# Shaping a minibinder for TusB, one change at a time

The target is TusB, a sulfurtransferase complex subunit from Pseudomonadota, and the binder is a 73-residue minibinder.

Target sequence: MTLHLLSRMIETREVAALLNATLRPGDTCLFIQSGVYLAVNNRFGELFSSPVSETVNFRALADHVSARGLSDLLAPKIHTIDYTEFVTLSAENDKCITW

Starting binder sequence: MLSRRERRLLARSEAYQELQEAFAKEMEKFLKAVKKEVKKSGDDKKKVEEGYAKKFKQAFEEFEEQMDEMLAE

In silico complex, binder last:
Amino acid sequence: MTLHLLSRMIETREVAALLNATLRPGDTCLFIQSGVYLAVNNRFGELFSSPVSETVNFRALADHVSARGLSDLLAPKIHTIDYTEFVTLSAENDKCITW
Amino acid sequence: MLSRRERRLLARSEAYQELQEAFAKEMEKFLKAVKKEVKKSGDDKKKVEEGYAKKFKQAFEEFEEQMDEMLAE
Repeated sequence: MTLHLLSRMIETREVAALLNATLRPGDTCLFIQSGVYLAVNNRFGELFSSPVSETVNFRALADHVSARGLSDLLAPKIHTIDYTEFVTLSAENDKCITW
Repeated sequence: MLSRRERRLLARSEAYQELQEAFAKEMEKFLKAVKKEVKKSGDDKKKVEEGYAKKFKQAFEEFEEQMDEMLAE
């Protein structure tokens, strides 16, 4: 299983396509920093579709979401985690890719 | 919708991207260290994880402060 860190906005279709082609069922996408804007309802649905949206686990770092005022705007599939959960998640995955 | 702060940072995008990329590289180093340390921890696994959680919290807060200073300039 691979942990994918999304730490910034994805501005091009080419990067979005590469991300979707790289994601595998059971992988976790974690939104951090400015990447949490991708977890907002409309952007999330534009970036991820079936089967990726249904087979990948989506998480966002709670403090980063709240710092940007996005807590009420997250897509339904997004689950927030704290820093301890972030560390546990990173230790449990075989690989980590930063996007 | 981007915050006002982030729209200003995108307007200065070269410096923002460099800061973001430098932090991402440090994050990968921390994550590799976490994997090694947690595997070795045995019964102390939870304590090790909490220690790294505090380090990550501090690192993220310092990064956000650097971004805030960039906007104030």

The structures here are computed models, and wherever this handout speaks of better or worse binding it reports a computer's prediction, not a measurement; whether any of these designs really binds is unknown.

## 1. R5K and F23I

Is the variant carrying R5K and F23I a poorer binder of TusB than the starting design, which serves as the first current lead?

No, it is predicted to be an equivalent binder, so the lead stays as it is. Arg5, on the binder's first helix, has no steady target contact, and Lys5 finds none either. Phe23, on the second helix, packs against the target's Gln33, while Ile23 only grazes it. The smaller, non-aromatic side chain probably covers less of Gln33, but that loss does not show in the overall prediction.

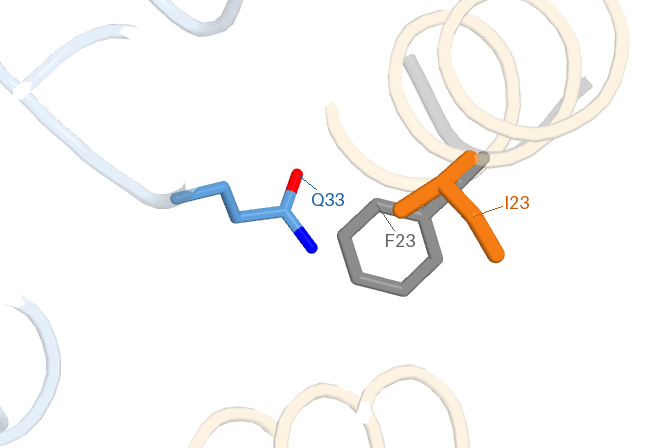
Close-up of F23I, with the old side chain in gray, the new one in orange and the target's Gln33 in blue. Throughout, dashed lines are the polar contacts of just the one model drawn; some don't hold up in repeat predictions, and the text doesn't count them.

## 2. A53Y

Does A53Y improve binding to the target?

No, it is predicted to make binding worse, and the lead is kept. Ala53 sits on the binder's third helix, where its small side chain lies against the target's Tyr83 and Thr84. With tyrosine there, the model no longer settles on a trustworthy placement, so no new contacts can be read. A likely reason is size: a bulky ring may not fit where a methyl group did.

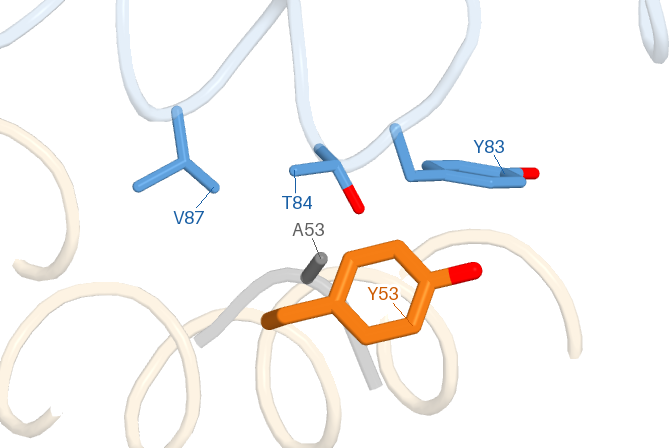
Close-up of A53Y, with the target's Tyr83, Thr84 and Val87.

## 3. Q20E and F63H

For a report that needs a short answer: what is the expected effect on binding of Q20E and F63H together?

They are expected to have no real effect, and the lead does not change. On the second helix, Gln20 hydrogen-bonds to the target's Gln33 and to the backbone of its Ser7; Glu20 bonds to Ser34 instead. On the third helix, Phe63 packs on Gln33, whereas His63 hydrogen-bonds to it. Both new side chains are polar enough to find other partners, which may be why the pair breaks even. The two arrive together, so neither can be judged alone.

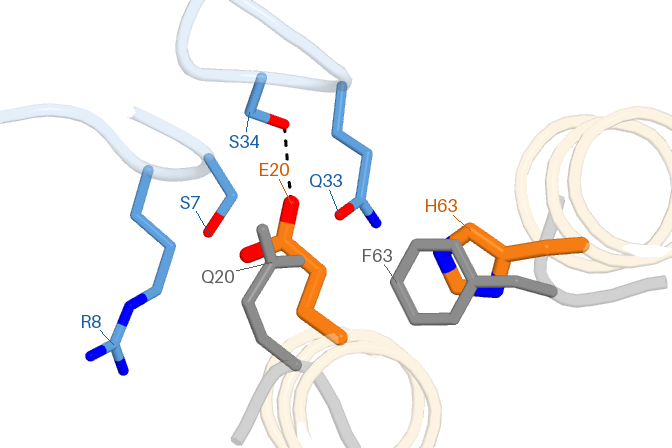
Close-up of Q20E and F63H, with the target's Ser7, Arg8, Gln33 and Ser34.

## 4. E49D

Could you give a best estimate of whether E49D strengthens, weakens or preserves binding to the target?

It weakens binding, by this computed estimate, and the lead stands. Glu49, on the third helix, packs on the target's Val87 and Thr88 and hydrogen-bonds to Thr88. Aspartate keeps the negative charge but is one carbon shorter, so it may reach these residues less well. The model gives no reliable pose for this variant, so that remains a guess.

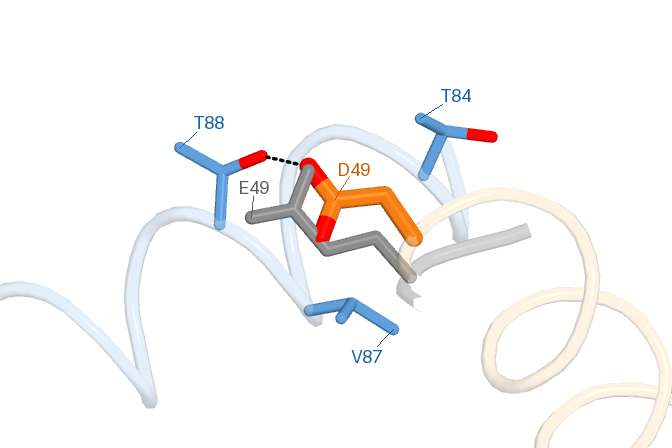
Close-up of E49D, with the target's Thr84, Val87 and Thr88.

## 5. A24N

Tag the A24N variant with one of: better, worse, tie.

Better, and by a large predicted margin; A24N is carried forward in the new current lead. Ala24, on the second helix, has no steady target contact, while Asn24 packs on the target's Thr98. Nearby on the first helix, Glu6 now packs on Met9, and Leu10 on Met9 and Glu11. Some contacts go, including the hydrogen bond from Tyr16 to Ser34. The longer, polar asparagine probably helps by reaching a part of the target that alanine leaves untouched.

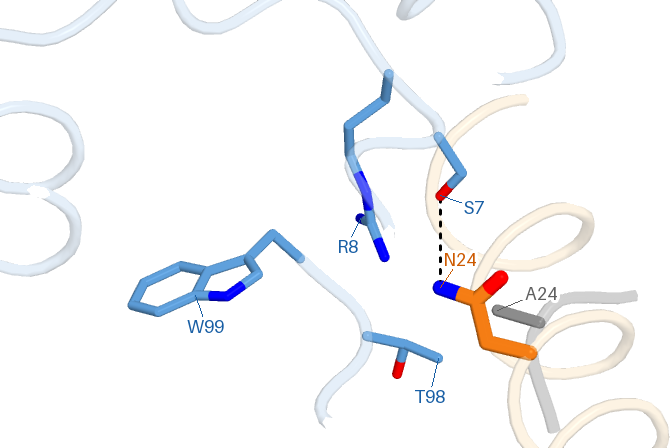
Close-up of A24N, with the target's Ser7, Arg8, Thr98 and Trp99.

## 6. E28R and E64N

Sort E28R plus E64N into one of three bins: stronger binder, weaker binder, or no change.

Weaker binder, with a large predicted drop, so the lead is kept. Glu28, on the second helix, hydrogen-bonds to and packs on the target's Thr98, and Arg28 still does both. On the third helix, Glu64 forms a salt bridge with the target's Arg68, and Asn64 makes no steady contact. Asparagine has no charge to offer Arg68, which may account for part of the loss, though the two changes are not tested apart.

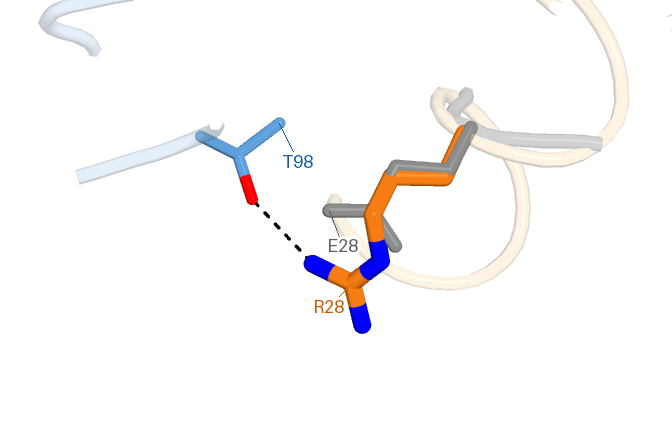
Close-up of E28R, with the target's Thr98.

## 7. Y16F and F60H

Is the variant with Y16F and F60H a poorer binder than the current lead?

Yes, it is predicted to be far poorer, and the lead stays. Tyr16, on the second helix, only skims the target's Ser7, Arg8, Met9 and Ser34, and Phe16 does little more than touch Ser34. Phe60, on the third helix, is buried among Ile32, Gln33, Leu61, His64, Tyr83 and Phe86 of the target. His60 keeps only His64, by packing and a hydrogen bond. Histidine is more polar than phenylalanine, so it probably suits this largely greasy pocket less well, but the pair does not prove which change does the harm.

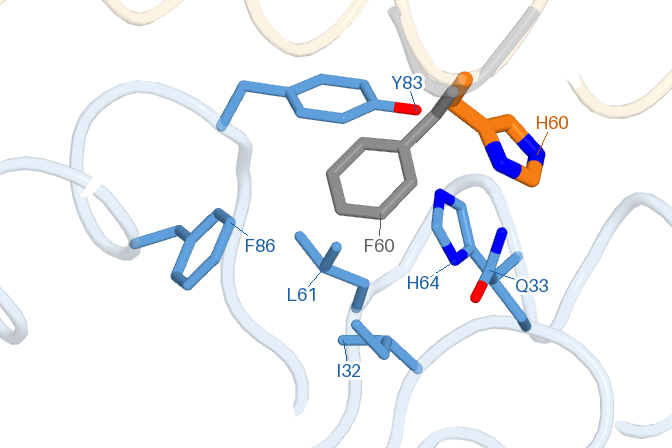
Close-up of F60H, with the target's Ile32, Gln33, Leu61, His64, Tyr83 and Phe86.

## 8. E6M

Does E6M improve binding to the target?

No, the prediction is that it makes binding worse, and the lead is unchanged. Glu6, on the first helix, has a salt bridge with the target's Arg68, hydrogen bonds to Ser34 and Tyr37, and packing on Met9 and Tyr37. Met6 keeps only the packing on Tyr37. Methionine carries no charge, so losing the partner for Arg68 is a plausible cause.

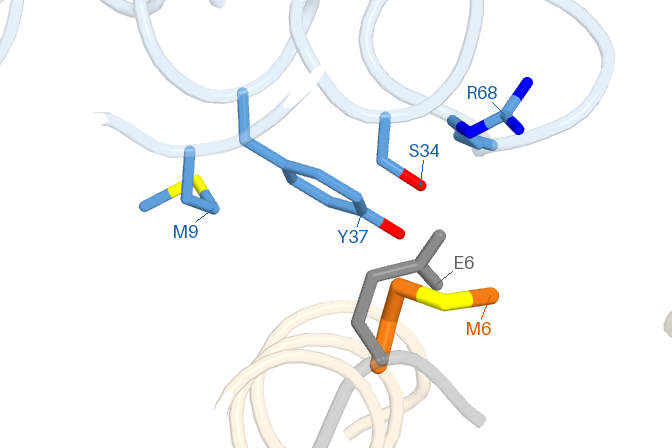
Close-up of E6M, with the target's Met9, Ser34, Tyr37 and Arg68.

## 9. R5Q

Again in brief, for a report: what is the expected effect of R5Q on binding?

It is expected to diminish binding, so the lead holds. Arg5, on the first helix, now lies near the target's Arg68, a pairing of like charges. Gln5 removes that apparent clash yet makes no steady contact of its own. Neighboring contacts disappear too: Leu2 and Glu6 no longer pack on Met9, and the backbone of Ser3 loses its hydrogen bond to Tyr37. The contacts at position 5 itself do not explain the result.

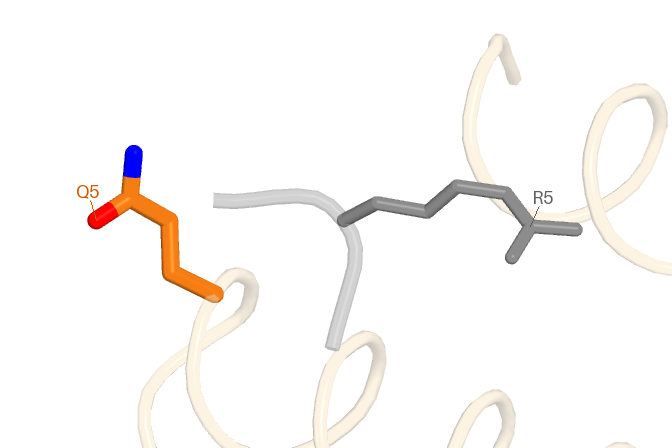
Close-up of R5Q, the old binder laid onto the new pose, with no target residue close enough to be drawn.

## 10. F63L

What is the best estimate for F63L: does it strengthen, weaken or preserve binding?

It weakens binding, by this computed estimate, and is not carried forward. Phe63, near the end of the third helix, packs on the target's Gln33, and so does Leu63. Elsewhere, Arg4 gains contacts with Tyr37, Gly69 and Leu70, while Leu2 leaves Met9 and Ser3 loses its backbone hydrogen bond to Tyr37. Leucine lacks the flat aromatic ring, which may make its cover of Gln33 poorer.

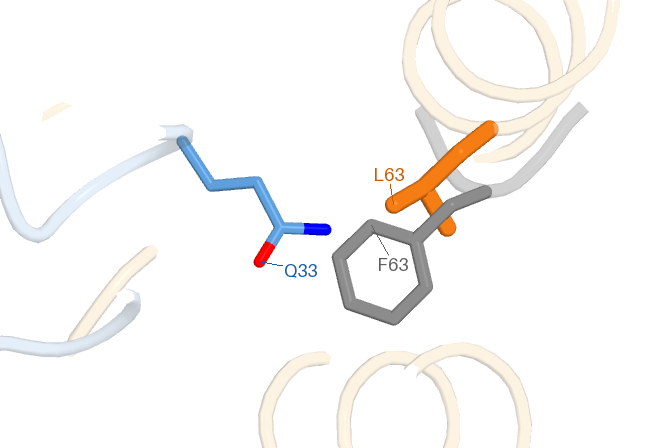
Close-up of F63L, with the target's Gln33.

## 11. V38I

Better, worse or tie: which tag fits the V38I variant?

Better, according to the prediction, and V38I joins A24N in the current lead. Val38, toward the end of the second helix, packs on the target's Ala91, and Ile38 does the same. Lys35 now packs on Ala91 as well, and Glu28 adds a hydrogen bond to the backbone of Thr98. Isoleucine is one carbon larger, so it probably fills the space beside Ala91 a little more fully.

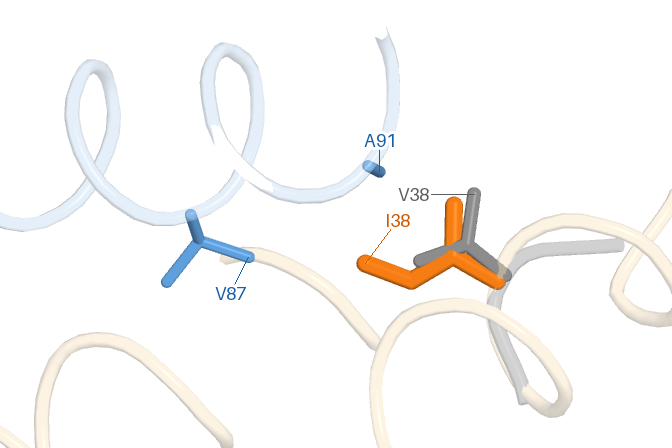
Close-up of V38I, with the target's Val87 and Ala91.

## 12. L10F and E28A

Into which bin do L10F and E28A go together: stronger binder, weaker binder, or no change?

Weaker binder, and far weaker by prediction; the lead remains. Leu10, on the first helix, packs on the target's Met9 and Glu11, but Phe10 has no steady contact. Glu28, on the second helix, packs on and hydrogen-bonds to Thr98, and Ala28 does neither. Glu6 also loses its salt bridge with Arg68. Alanine is too short and nonpolar to replace glutamate's hydrogen bonds, a likely part of the cost, though L10F may share the blame.

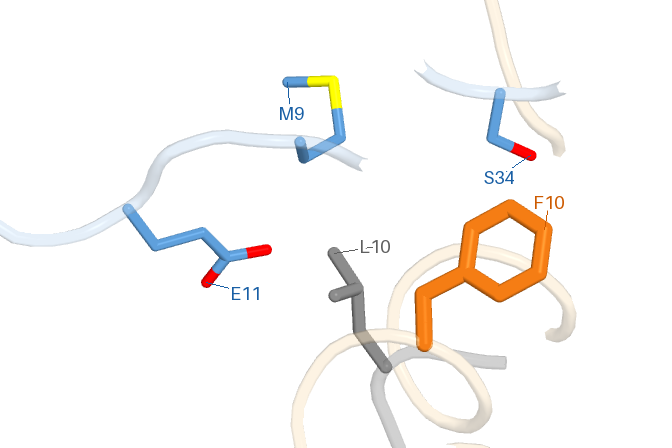
Close-up of L10F, with the target's Met9, Glu11 and Ser34.

## 13. E21D and E49I

Is the variant with E21D and E49I a poorer binder than the current lead?

No, it is predicted to be a better one, and both changes enter the new current lead. On the second helix, Asp21 keeps the salt bridge that Glu21 has with the target's Arg8. On the third helix, Glu49 packs on Val87, while Ile49 packs on both Val87 and Thr84. Met27 also gains Leu5 and Ile32. A greasy side chain probably suits Val87 better than a charged one, but the two changes come as a pair and the credit cannot be divided.

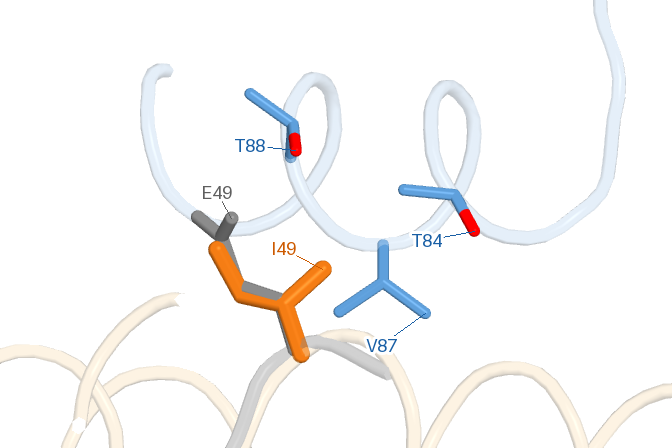
Close-up of E49I, with the target's Thr84, Val87 and Thr88.

## 14. F56M

Does F56M improve binding to the target?

No, the prediction is roughly neutral, so the lead stays. Phe56, on the third helix, packs on the target's Phe86 and Val87; Met56 packs on both and on Tyr83. Against that, Met27 gives up Leu5 and Ile32, and Ala53 gives up Thr84. Both side chains are large and greasy, which may be why one can stand in for the other.

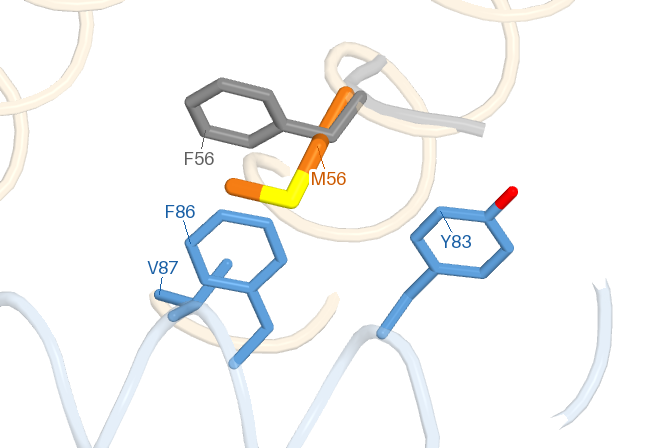
Close-up of F56M, with the target's Tyr83, Phe86 and Val87.

## 15. I49V and A53V

What effect on binding is expected from I49V and A53V together?

None to speak of, by prediction, and the lead is kept. Both positions are on the third helix. Ile49 packs on the target's Thr84 and Val87, and the smaller Val49 keeps only Val87. Val53 packs on Tyr83 and Thr84 just as Ala53 does. The side chains stay nonpolar and change little in size, which fits a tie, though opposite effects could also be canceling out.

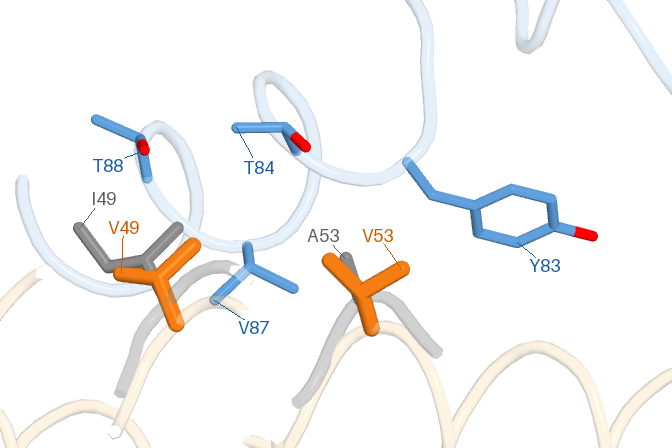
Close-up of A53V and I49V, with the target's Tyr83, Thr84, Val87 and Thr88.

## 16. Q17D

Would you estimate that Q17D strengthens, weakens or preserves binding?

It weakens binding, by this computed estimate, and the lead does not move. Gln17, on the second helix, hydrogen-bonds to the target's Arg8, and Asp17 forms a salt bridge with it. That looks like a fair trade, yet Leu2 loses its packing on Met9 and Tyr37. The local contacts do not explain the result; Asp21 already pairs with Arg8, so a second negative charge may add little.

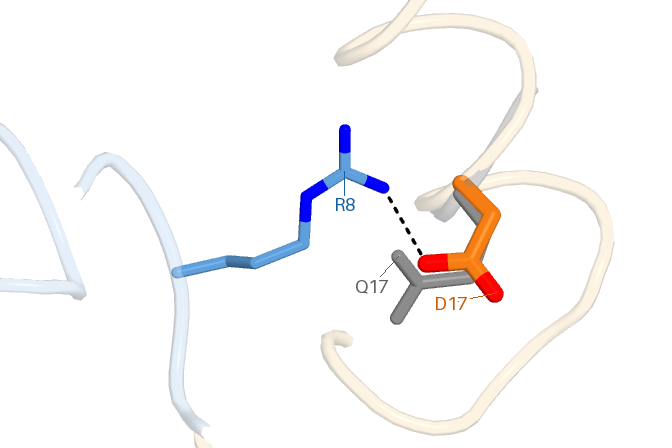
Close-up of Q17D, with the target's Arg8.

## 17. V48T

Which tag suits the V48T variant: better, worse or tie?

Tie, by prediction, and the lead is unchanged. Val48 is on the third helix but has no steady target contact, and neither does Thr48. The two side chains are similar in size, and with the target out of reach, the swap from greasy to polar probably matters little to binding.

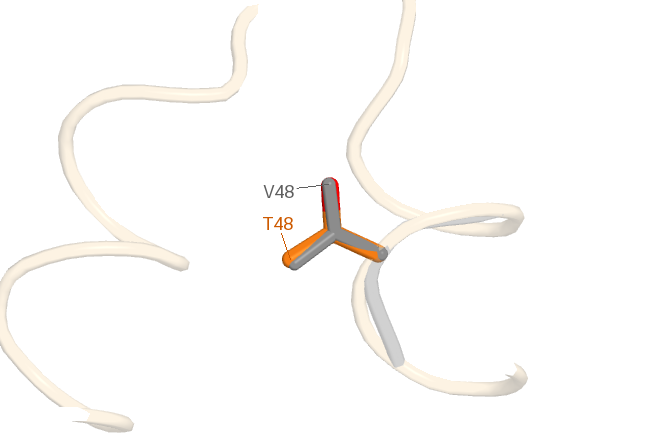
Close-up of V48T, with no target residue close enough to be drawn.

## 18. K45R

Stronger binder, weaker binder, or no change: where does K45R belong?

No change is predicted, and the lead stays. Lys45, early in the third helix, makes no steady contact with the target, and Arg45 makes none either. The positive charge is kept too, so a tie is unsurprising.

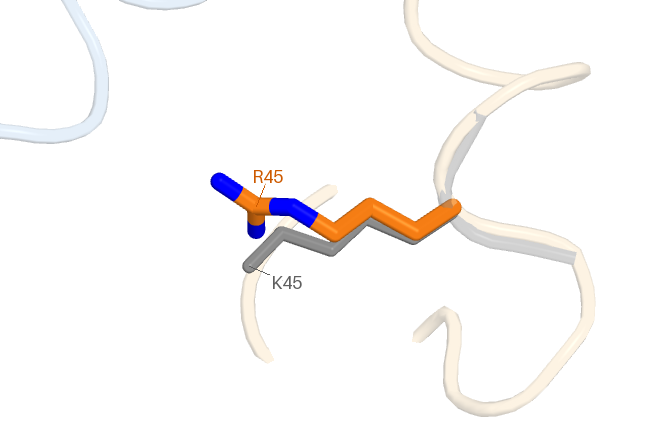
Close-up of K45R, with no target residue close enough to be drawn.

## 19. Y16L

Is the Y16L variant a poorer binder than the current lead?

Yes, it is predicted to be poorer, and it is not carried forward. Tyr16, on the second helix, packs on the target's Met9, while Leu16 has no steady contact. Leu2 also lets go of Met9 and Tyr37, though Gln20 gains a hydrogen bond to Ser7. Leucine is smaller and has no ring, so it probably reaches Met9 less well.

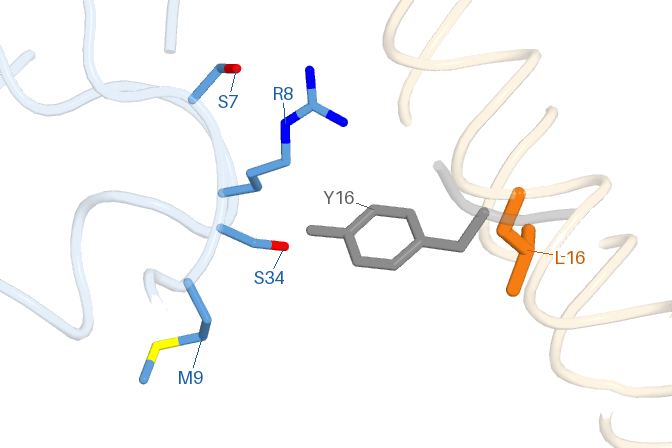
Close-up of Y16L, with the target's Ser7, Arg8, Met9 and Ser34.

## The best design overall

The best design is the lead from the thirteenth variant, carrying A24N, V38I, E21D and E49I. It is predicted to bind far better than the starting design.

Final binder sequence: MLSRRERRLLARSEAYQELQDAFNKEMEKFLKAVKKEIKKSGDDKKKVIEGYAKKFKQAFEEFEEQMDEMLAE

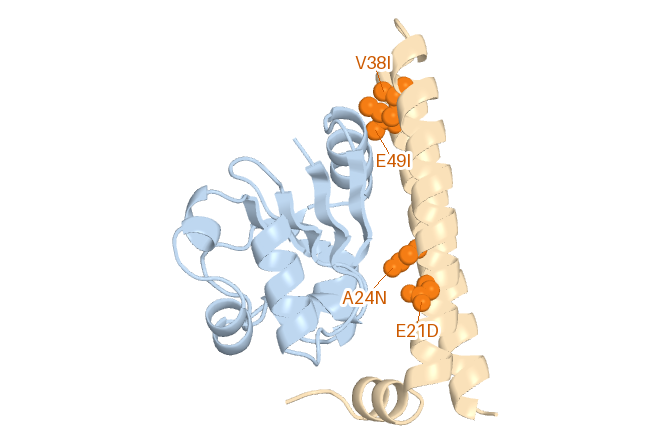
The whole final complex, target in pale blue and binder in pale orange, with the side chains that differ from the start as orange spheres.

## What this target wants from a binder

On the first helix, the predictions favor a glutamate at position 6, facing the target's Arg68, Ser34 and Tyr37. They also favor keeping Arg5 over glutamine, for reasons the contacts leave open.

On the second helix, they favor asparagine at 24, near Thr98, and isoleucine at 38, against Ala91; each is supported by a change tested alone. Tyr16 beats leucine beside Met9, and Gln17 beats aspartate beside Arg8. Glu28 looks worth keeping at Thr98, but both of its replacements are tested alongside another change.

On the third helix, the predictions favor greasy side chains facing Tyr83, Thr84, Phe86 and Val87. Position 56 accepts phenylalanine or methionine. Position 49 appears to accept isoleucine or valine, and shortening the original glutamate to aspartate is unfavorable. Position 53 should stay small: tyrosine is predicted to hurt, while valine is tolerated in a paired test. Phe60 fills a pocket that histidine seems to fill poorly, and Glu64 offers Arg68 a second negative partner; both of these lessons also rest on paired changes.

What to avoid, then, is bulk at 53, loss of the negative charge at 6, and the assumption that a new salt bridge always pays. Positions 45 and 48, away from the target, can take similar side chains at little predicted cost.